User: The target is 5-formyltetrahydrofolate cyclo-ligase from Bacillota.

Target sequence: MTKKEARQQIKDKIKQLDKQYIKEADQAIFEQIKDLKEYKEAETIFCYASMENEVDTWPLIALTLEQGKTVGVPLCIGKGIMEIRQIQTLADFEKGAYGIMEPSKQCKVLPKEQIDMAVIPCVGADREGHRLGHGAGFYDRFLQGTQFPKIMICYRELLLDKVPTEEHDILMDRVIYDR

Starting minibinder: MTEEELKKFIEDLKYKVNQYEVALWMIEVGYESGFKDKEERKKNLEIFLESYKEQLKEAEKILNQ

Backbone model:
Amino acid sequence: MTKKEARQQIKDKIKQLDKQYIKEADQAIFEQIKDLKEYKEAETIFCYASMENEVDTWPLIALTLEQGKTVGVPLCIGKGIMEIRQIQTLADFEKGAYGIMEPSKQCKVLPKEQIDMAVIPCVGADREGHRLGHGAGFYDRFLQGTQFPKIMICYRELLLDKVPTEEHDILMDRVIYDR
Amino acid sequence: MTEEELKKFIEDLKYKVNQYEVALWMIEVGYESGFKDKEERKKNLEIFLESYKEQLKEAEKILNQ
Repeated sequence: MTKKEARQQIKDKIKQLDKQYIKEADQAIFEQIKDLKEYKEAETIFCYASMENEVDTWPLIALTLEQGKTVGVPLCIGKGIMEIRQIQTLADFEKGAYGIMEPSKQCKVLPKEQIDMAVIPCVGADREGHRLGHGAGFYDRFLQGTQFPKIMICYRELLLDKVPTEEHDILMDRVIYDR
Repeated sequence: MTEEELKKFIEDLKYKVNQYEVALWMIEVGYESGFKDKEERKKNLEIFLESYKEQLKEAEKILNQ
């Protein structure tokens, strides 16, 4: 099975997920992340700002800011290229050209070397930590050469038995899913 | 408007052009955003991109006068 075929299978499965399942899964994943040793000890966290059909990260972003931790969020700056911007409040988010919430370009750039832990999105995943992305290369490029714990989050219903892998794919350190 | 203000405006326009080009590229490569009408969204992005490109061209023309 190719990555393209796997993405299509996931796309079809997403249409079948009911809203109550998603609400419960989002909460279960959030509870697991906040209890992680990696999260509790981290002072600087990278977290994606979730879109529709992604595991909801907004409660985690809000909690992390409330705890006085540093939060870095992605800003797309080129084709498959993103940088990290440090936010101070939820008011630092603006609606971008793609229609996603993204940090204002006035937010400071957060160097990768300062990240203690990263929360990583996926289209799909397997239990070994292989990540299926959108195919745009944002995370593949961003994560290359980084040493911080990479915590991938995924709905249980979108897990595959095995994600198709290629030589340059980066393995995630932990996969968190509902249950 | 000062020359410095015009240069800042030009840089903001360049940023806007880049962001709309990236957004269109994301649609082209199949980045799934959950939007219901991909074709309508693409058309709207193209309209905004063309508008920003035209504004940039005019602003650069003024700066070089």

Advisor: All structures and binding effects here come from computation, not from measurement.

User: What does the binder swap p.Tyr15Phe do in the first trial?

Advisor: It is predicted to be harmless, with affinity about unchanged. Tyr15, in the binder's first helix, rests against target Lys105. Phenylalanine keeps that contact and also reaches target Leu75, so the hydroxyl seems dispensable. The starting design remains the reference.

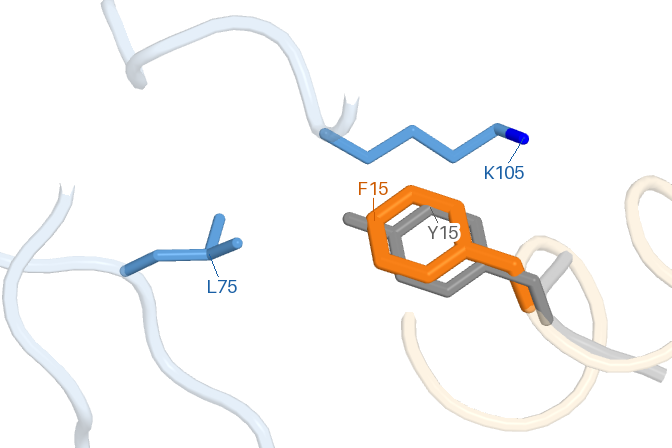
The p.Tyr15Phe swap beside target Leu75 and Lys105, with the old side chain gray, the new one orange and target residues blue. In every panel, a dashed line is a polar contact in that particular model; some don't hold up in repeat predictions, and the text doesn't count them.

User: What about p.Met26Ala, p.Lys36Trp and p.Arg41Gln together?

Advisor: Predicted affinity is lower, so the reference stands. There, Met26 in the first helix lies against target Tyr98 and Phe138, while Arg41 in the second leans on Tyr98 and hydrogen-bonds to its backbone. Loop residue Lys36 has no lasting partner. The variant cannot be placed reliably. Shortening two side chains around Tyr98 may cost packing, but no single swap can be blamed.

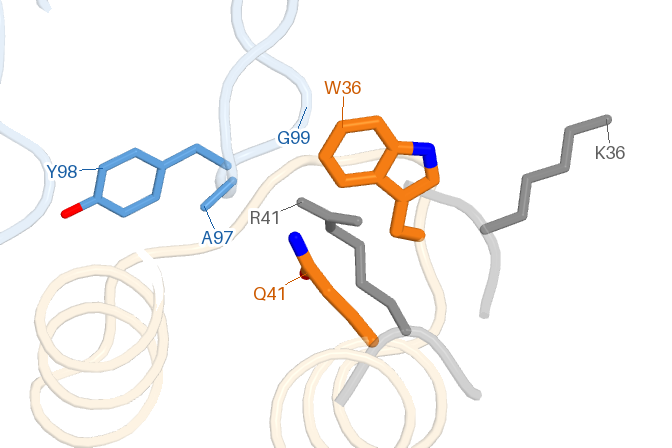
The p.Arg41Gln and p.Lys36Trp swaps, with target Ala97, Tyr98 and Gly99.

User: And p.Trp25Phe alone?

Advisor: The predicted effect is negative, and the swap is dropped. Trp25, in the first helix, spreads its indole across target Lys79, Gly80, Ala136 and Phe138. With phenylalanine, no dependable binding arrangement emerges. A smaller ring probably cannot cover this broad patch.

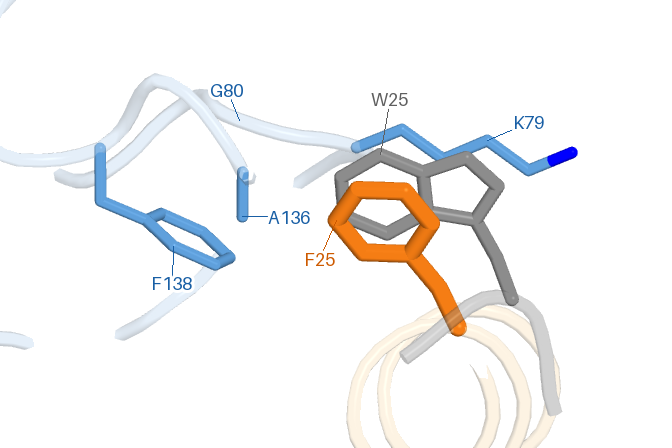
The p.Trp25Phe swap, with target Lys79, Gly80, Ala136 and Phe138.

User: How does p.Tyr20His with p.Lys36Glu fare?

Advisor: Predicted affinity is higher, and both swaps enter the reference. His20, in the first helix, meets target Ala97 just as tyrosine does, and position 36 still has no stable contact. Elsewhere, binder Leu45 now reaches Ala97, while binder Lys38 comes near target Lys11, a potentially repulsive pairing. These contacts do not clearly explain the gain or show which swap supplies it.

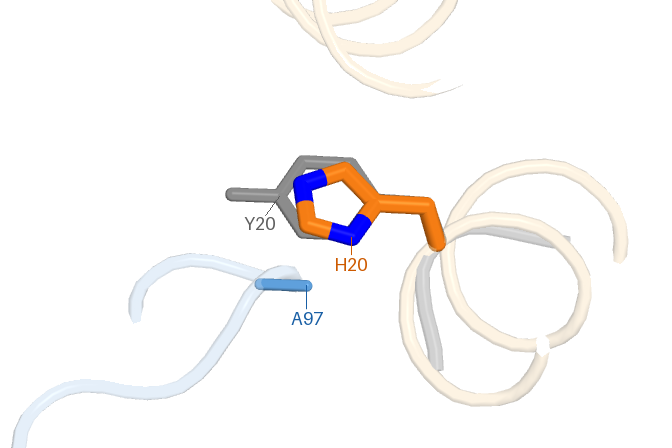
The p.Tyr20His swap beside target Ala97.

User: What happens with p.Ala23Arg, p.Trp25Phe and p.Met26Ile?

Advisor: They are predicted to be very harmful, and none is kept. In the reference, the small Ala23 fits against target Ala97 and Tyr98, on the same helix as Trp25 and Met26. The variant's position is uncertain. Arginine may crowd that spot and branched isoleucine may fit differently from methionine, but only p.Trp25Phe has a predicted cost established on its own.

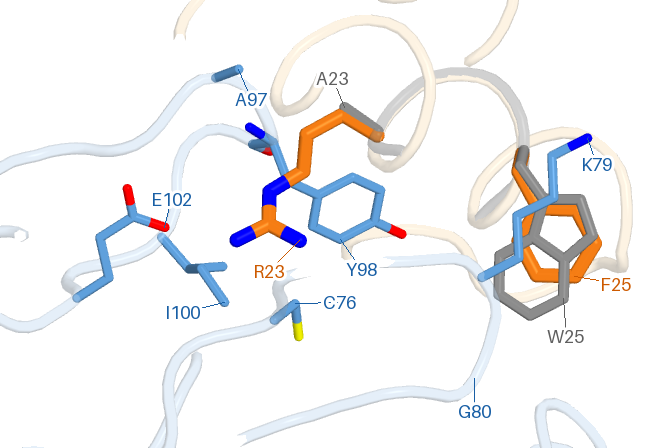
The p.Trp25Phe and p.Ala23Arg swaps laid onto the earlier design's pose, with target Lys79, Gly80, Ala97 and Tyr98.

User: What does p.Glu32Phe do?

Advisor: Predicted affinity is much higher, making this the new reference. In the binder's loop, Glu32 forms a salt bridge with target Lys11 and a backbone hydrogen bond to target His134. Phe32 instead nestles among target Met51, Tyr98 and Ile100. Burying a ring among these largely nonpolar side chains plausibly outweighs the lost salt bridge.

Nearby contacts shift too. Binder Phe35 gains target Met51 and Glu52, binder Met26 trades Tyr98 for target Cys76, and binder Ala23 loosens from target Ala97 and Tyr98.

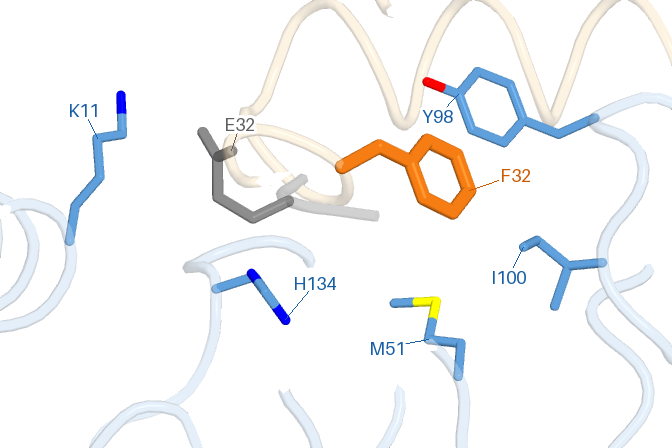
The p.Glu32Phe swap, with target Lys11, Met51, Tyr98, Ile100 and His134.

User: How about p.Glu11Arg, p.Asn18Gln and p.Gln19Pro?

Advisor: The predicted effect is strongly negative, leaving the reference unchanged. Along the first helix, Glu11 only grazes target Lys105, but Asn18 and Gln19 hydrogen-bond to the backbone of target Ile77 and Cys76, respectively. No reliable complex is found for the variant. Proline lacks glutamine's amide and tends to disrupt helices, making it a plausible culprit, though the other swaps may contribute.

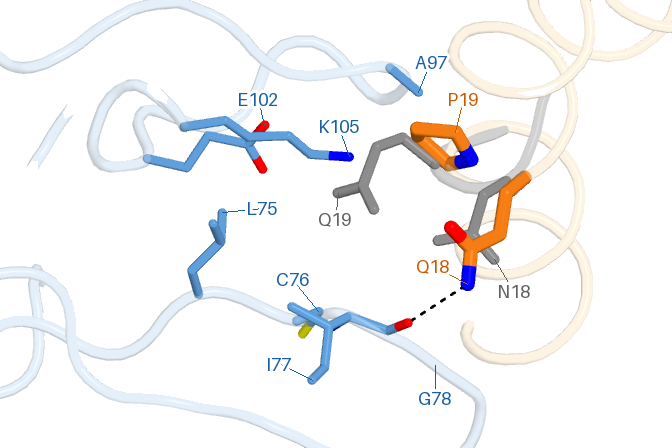
The p.Gln19Pro and p.Asn18Gln swaps, with target Cys76, Ile77 and Gly78.

User: And p.Ser33Ala, p.Lys38Val and p.Arg41Asn?

Advisor: Together they are predicted to be helpful, and all three are carried forward. Asn41 stays against target Tyr98 and hydrogen-bonds to the residue itself, whereas arginine bonds to its backbone. In the loop, Ala33 touches target Lys11 more lightly than serine does. Position 38, in the second helix, only brushes Tyr98 either way.

Binder Met26, Phe32 and Phe35 lose contact with target Cys76, Met51 and Tyr98, respectively. The new hydrogen bond or the removal of positive charge might compensate, but the cause is unresolved.

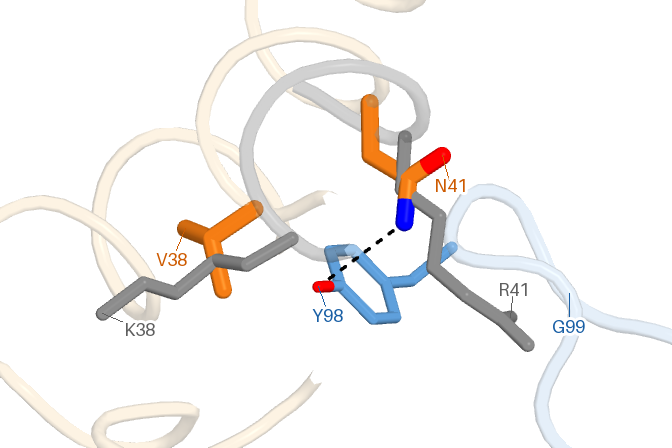
The p.Arg41Asn and p.Lys38Val swaps, with target Tyr98 and Gly99.

User: What comes of p.Gln19Lys, p.His20Tyr and p.Met26Lys?

Advisor: Predicted affinity is lower despite added contacts, so the reference holds. Lys19 keeps the backbone bond to target Cys76 and adds a salt bridge with target Glu102. Tyr20 still meets target Ala97, Lys26 touches Cys76 as well as target Phe138, and binder Leu45 reaches target Tyr98. Putting a charge where methionine meets an aromatic ring may be costly, although these contacts cannot settle it.

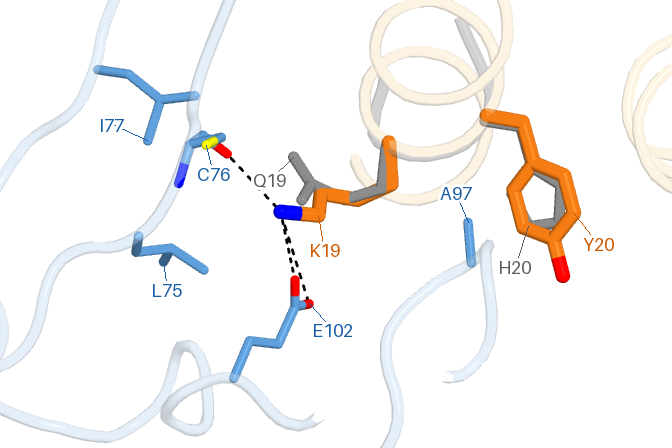
The p.Gln19Lys and p.His20Tyr swaps, with target Cys76, Ala97 and Glu102.

User: What about p.Val22Tyr, p.Trp25Phe and p.Phe32Leu?

Advisor: This set is predicted to be very harmful and is discarded. In the reference, Val22 in the first helix sits against target Gly78, and Phe32 against target Tyr98 and Ile100. The variant has no trustworthy placement. Tyrosine may be too bulky so near the target's backbone, while the other swaps shrink the aromatic contacts at 25 and 32.

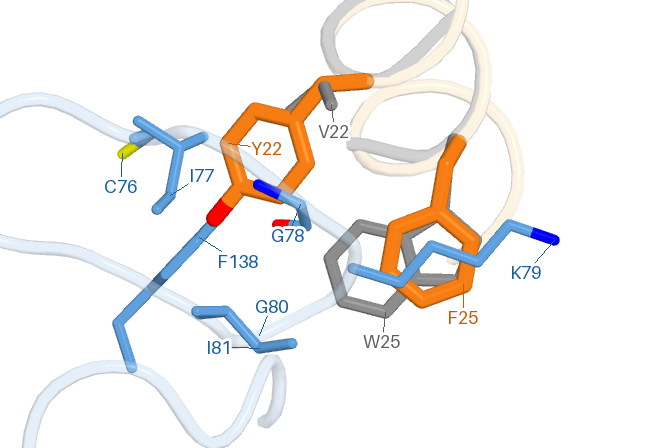
The p.Trp25Phe and p.Val22Tyr swaps laid onto the earlier design's pose, with target Gly78, Lys79, Gly80 and Phe138.

User: And p.Asn18Tyr, p.Trp25Phe and p.Asn41Glu?

Advisor: Predicted affinity is much lower, and the reference stays. Besides shrinking Trp25, this removes the amides of Asn18 and Asn41, residues that hydrogen-bond to the target's Ile77 backbone and Tyr98. Those bonds may be lost, but the modelled complex is too uncertain to tell.

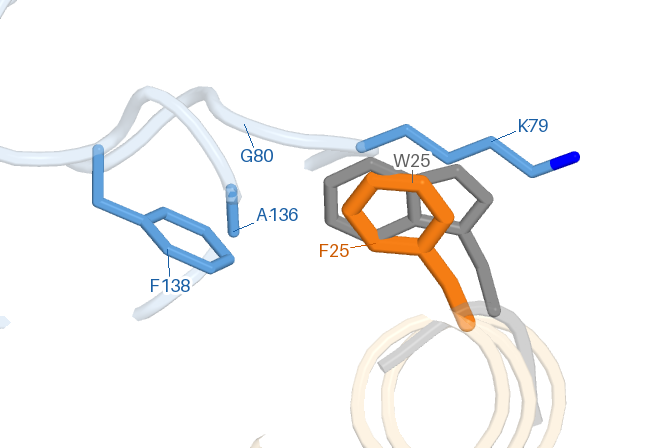
The p.Trp25Phe swap, with target Lys79, Gly80, Ala136 and Phe138.

User: How do p.Asn18Ser, p.Ala23Asn and p.Phe35Ala fare?

Advisor: Their predicted effect is strongly negative, so none is adopted, and the variant's placement is unclear. Serine may be too short to match Asn18's bond to the backbone of target Ile77. Asparagine adds polar bulk where Ala23 skims target Ala97 and Tyr98. Alanine removes the loop ring that covers target Met51 and Glu52. Any of these could contribute.

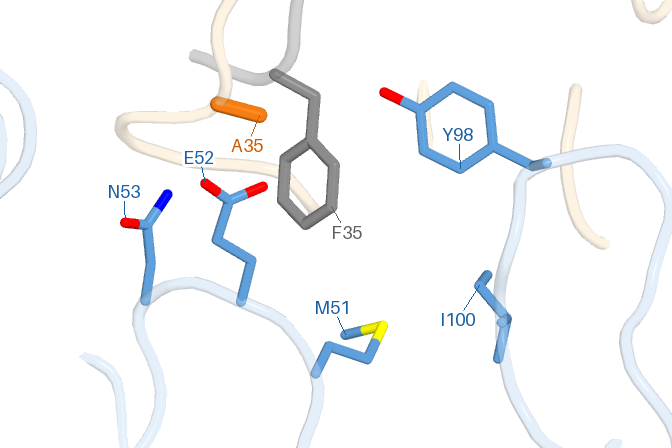
The p.Phe35Ala swap, with target Met51, Glu52 and Tyr98.

User: What happens with p.Phe32Leu, p.Ala33Leu and p.Asn41Gln?

Advisor: Predicted affinity is far lower, and the reference is retained. Leu32 keeps target Tyr98 but loses target Ile100. Gln41 still lies against Tyr98, without the hydrogen bond, and Leu33 makes fuller contact with target Lys11 than alanine does. The losses suggest that shape and reach matter here, even when a swap preserves the general chemistry.

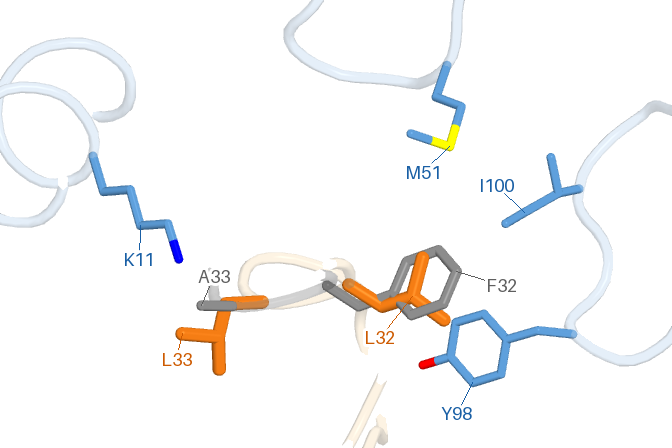
The p.Phe32Leu and p.Ala33Leu swaps, with target Lys11, Tyr98 and Ile100.

User: What about p.Val22Ile, p.Trp25Tyr and p.Phe32Glu?

Advisor: The combination is predicted to be very harmful and is not kept. Ile22 extends from target Gly78 to Cys76 and Ile77. Tyr25 loses target Gly80 but hydrogen-bonds to the backbone of target Ala136. Glu32 regains the salt bridge with target Lys11 while giving up target Tyr98 and Ile100.

Binder Ala23 and Met26 gain Tyr98, and binder Val29 gains Ala136. However, binder Tyr31 loses target Phe138 and its backbone bond to target His134, and binder Phe35 loses target Met51. Reversing p.Glu32Phe probably explains part of the drop, given its large predicted benefit alone.

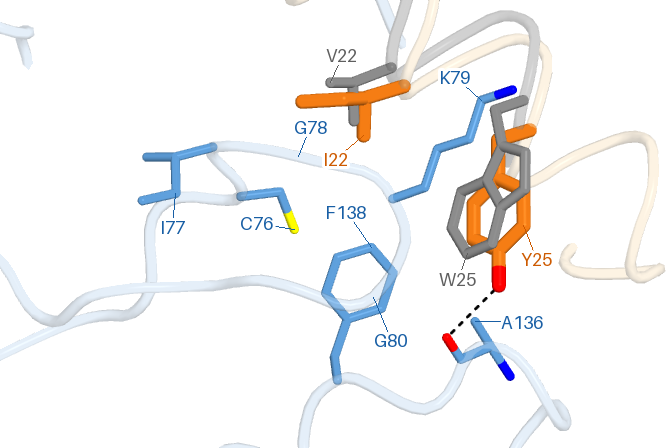
The p.Trp25Tyr and p.Val22Ile swaps, with target Ile77, Gly78, Gly80 and Ala136.

User: And p.Ala23Leu with p.Met26Gln?

Advisor: Predicted affinity is much lower, so the reference is unchanged. Ala23 sits at the edge of target Ala97 and Tyr98, and Met26 rests against target Phe138. No convincing arrangement emerges for the variant. Leucine may need too much room, or polar glutamine may suit the ring less well than methionine.

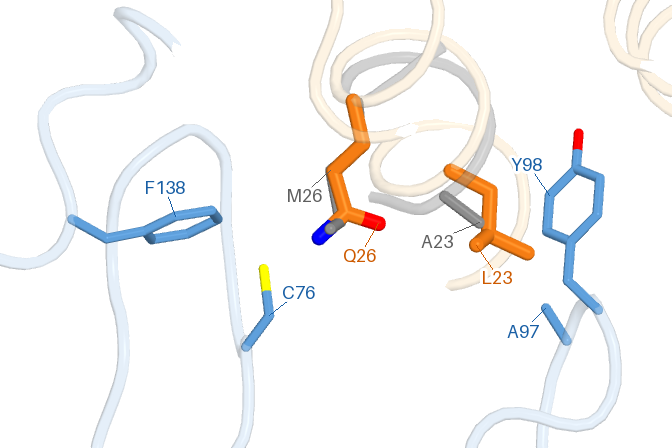
The p.Met26Gln and p.Ala23Leu swaps, with target Ala97, Tyr98 and Phe138.

User: Which design comes out best, and what does this target want?

Advisor: The best carries p.Tyr20His, p.Glu32Phe, p.Ser33Ala, p.Lys36Glu, p.Lys38Val and p.Arg41Asn. Its predicted affinity is much higher than the starting design's, and its interface is modelled with confidence.

Final sequence: MTEEELKKFIEDLKYKVNQHEVALWMIEVGYFAGFEDVEENKKNLEIFLESYKEQLKEAEKILNQ

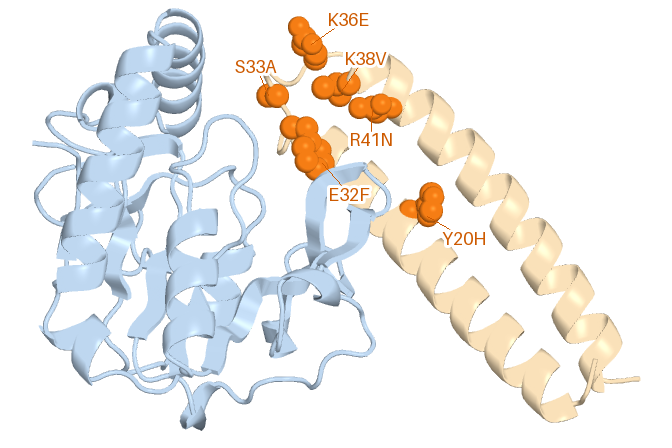
The whole final complex, with the target pale blue, the binder pale orange and side chains that differ from the start as orange spheres.

The predictions favor large aromatic side chains at two binder positions, each supported by a single swap: Trp25 across target Lys79, Gly80, Ala136 and Phe138, and Phe32 against target Tyr98 and Ile100. The binder's loop adds Tyr31 against target Met51, His134, Ala136 and Phe138, and Phe35 against Met51 and Glu52.

Evidence from combined swaps is less certain. It favors binder Asn18 and Gln19 for hydrogen bonds to the target's Ile77 and Cys76 backbone, Asn41 for one to target Tyr98, a small Ala23 and a nonpolar Met26. Binder position 15, beside target Lys105, accepts tyrosine or phenylalanine.

The predictions argue against shrinking Trp25 or trading Phe32 for a salt bridge and, more tentatively, against bulk at 23, polarity at 26 and proline in the first helix.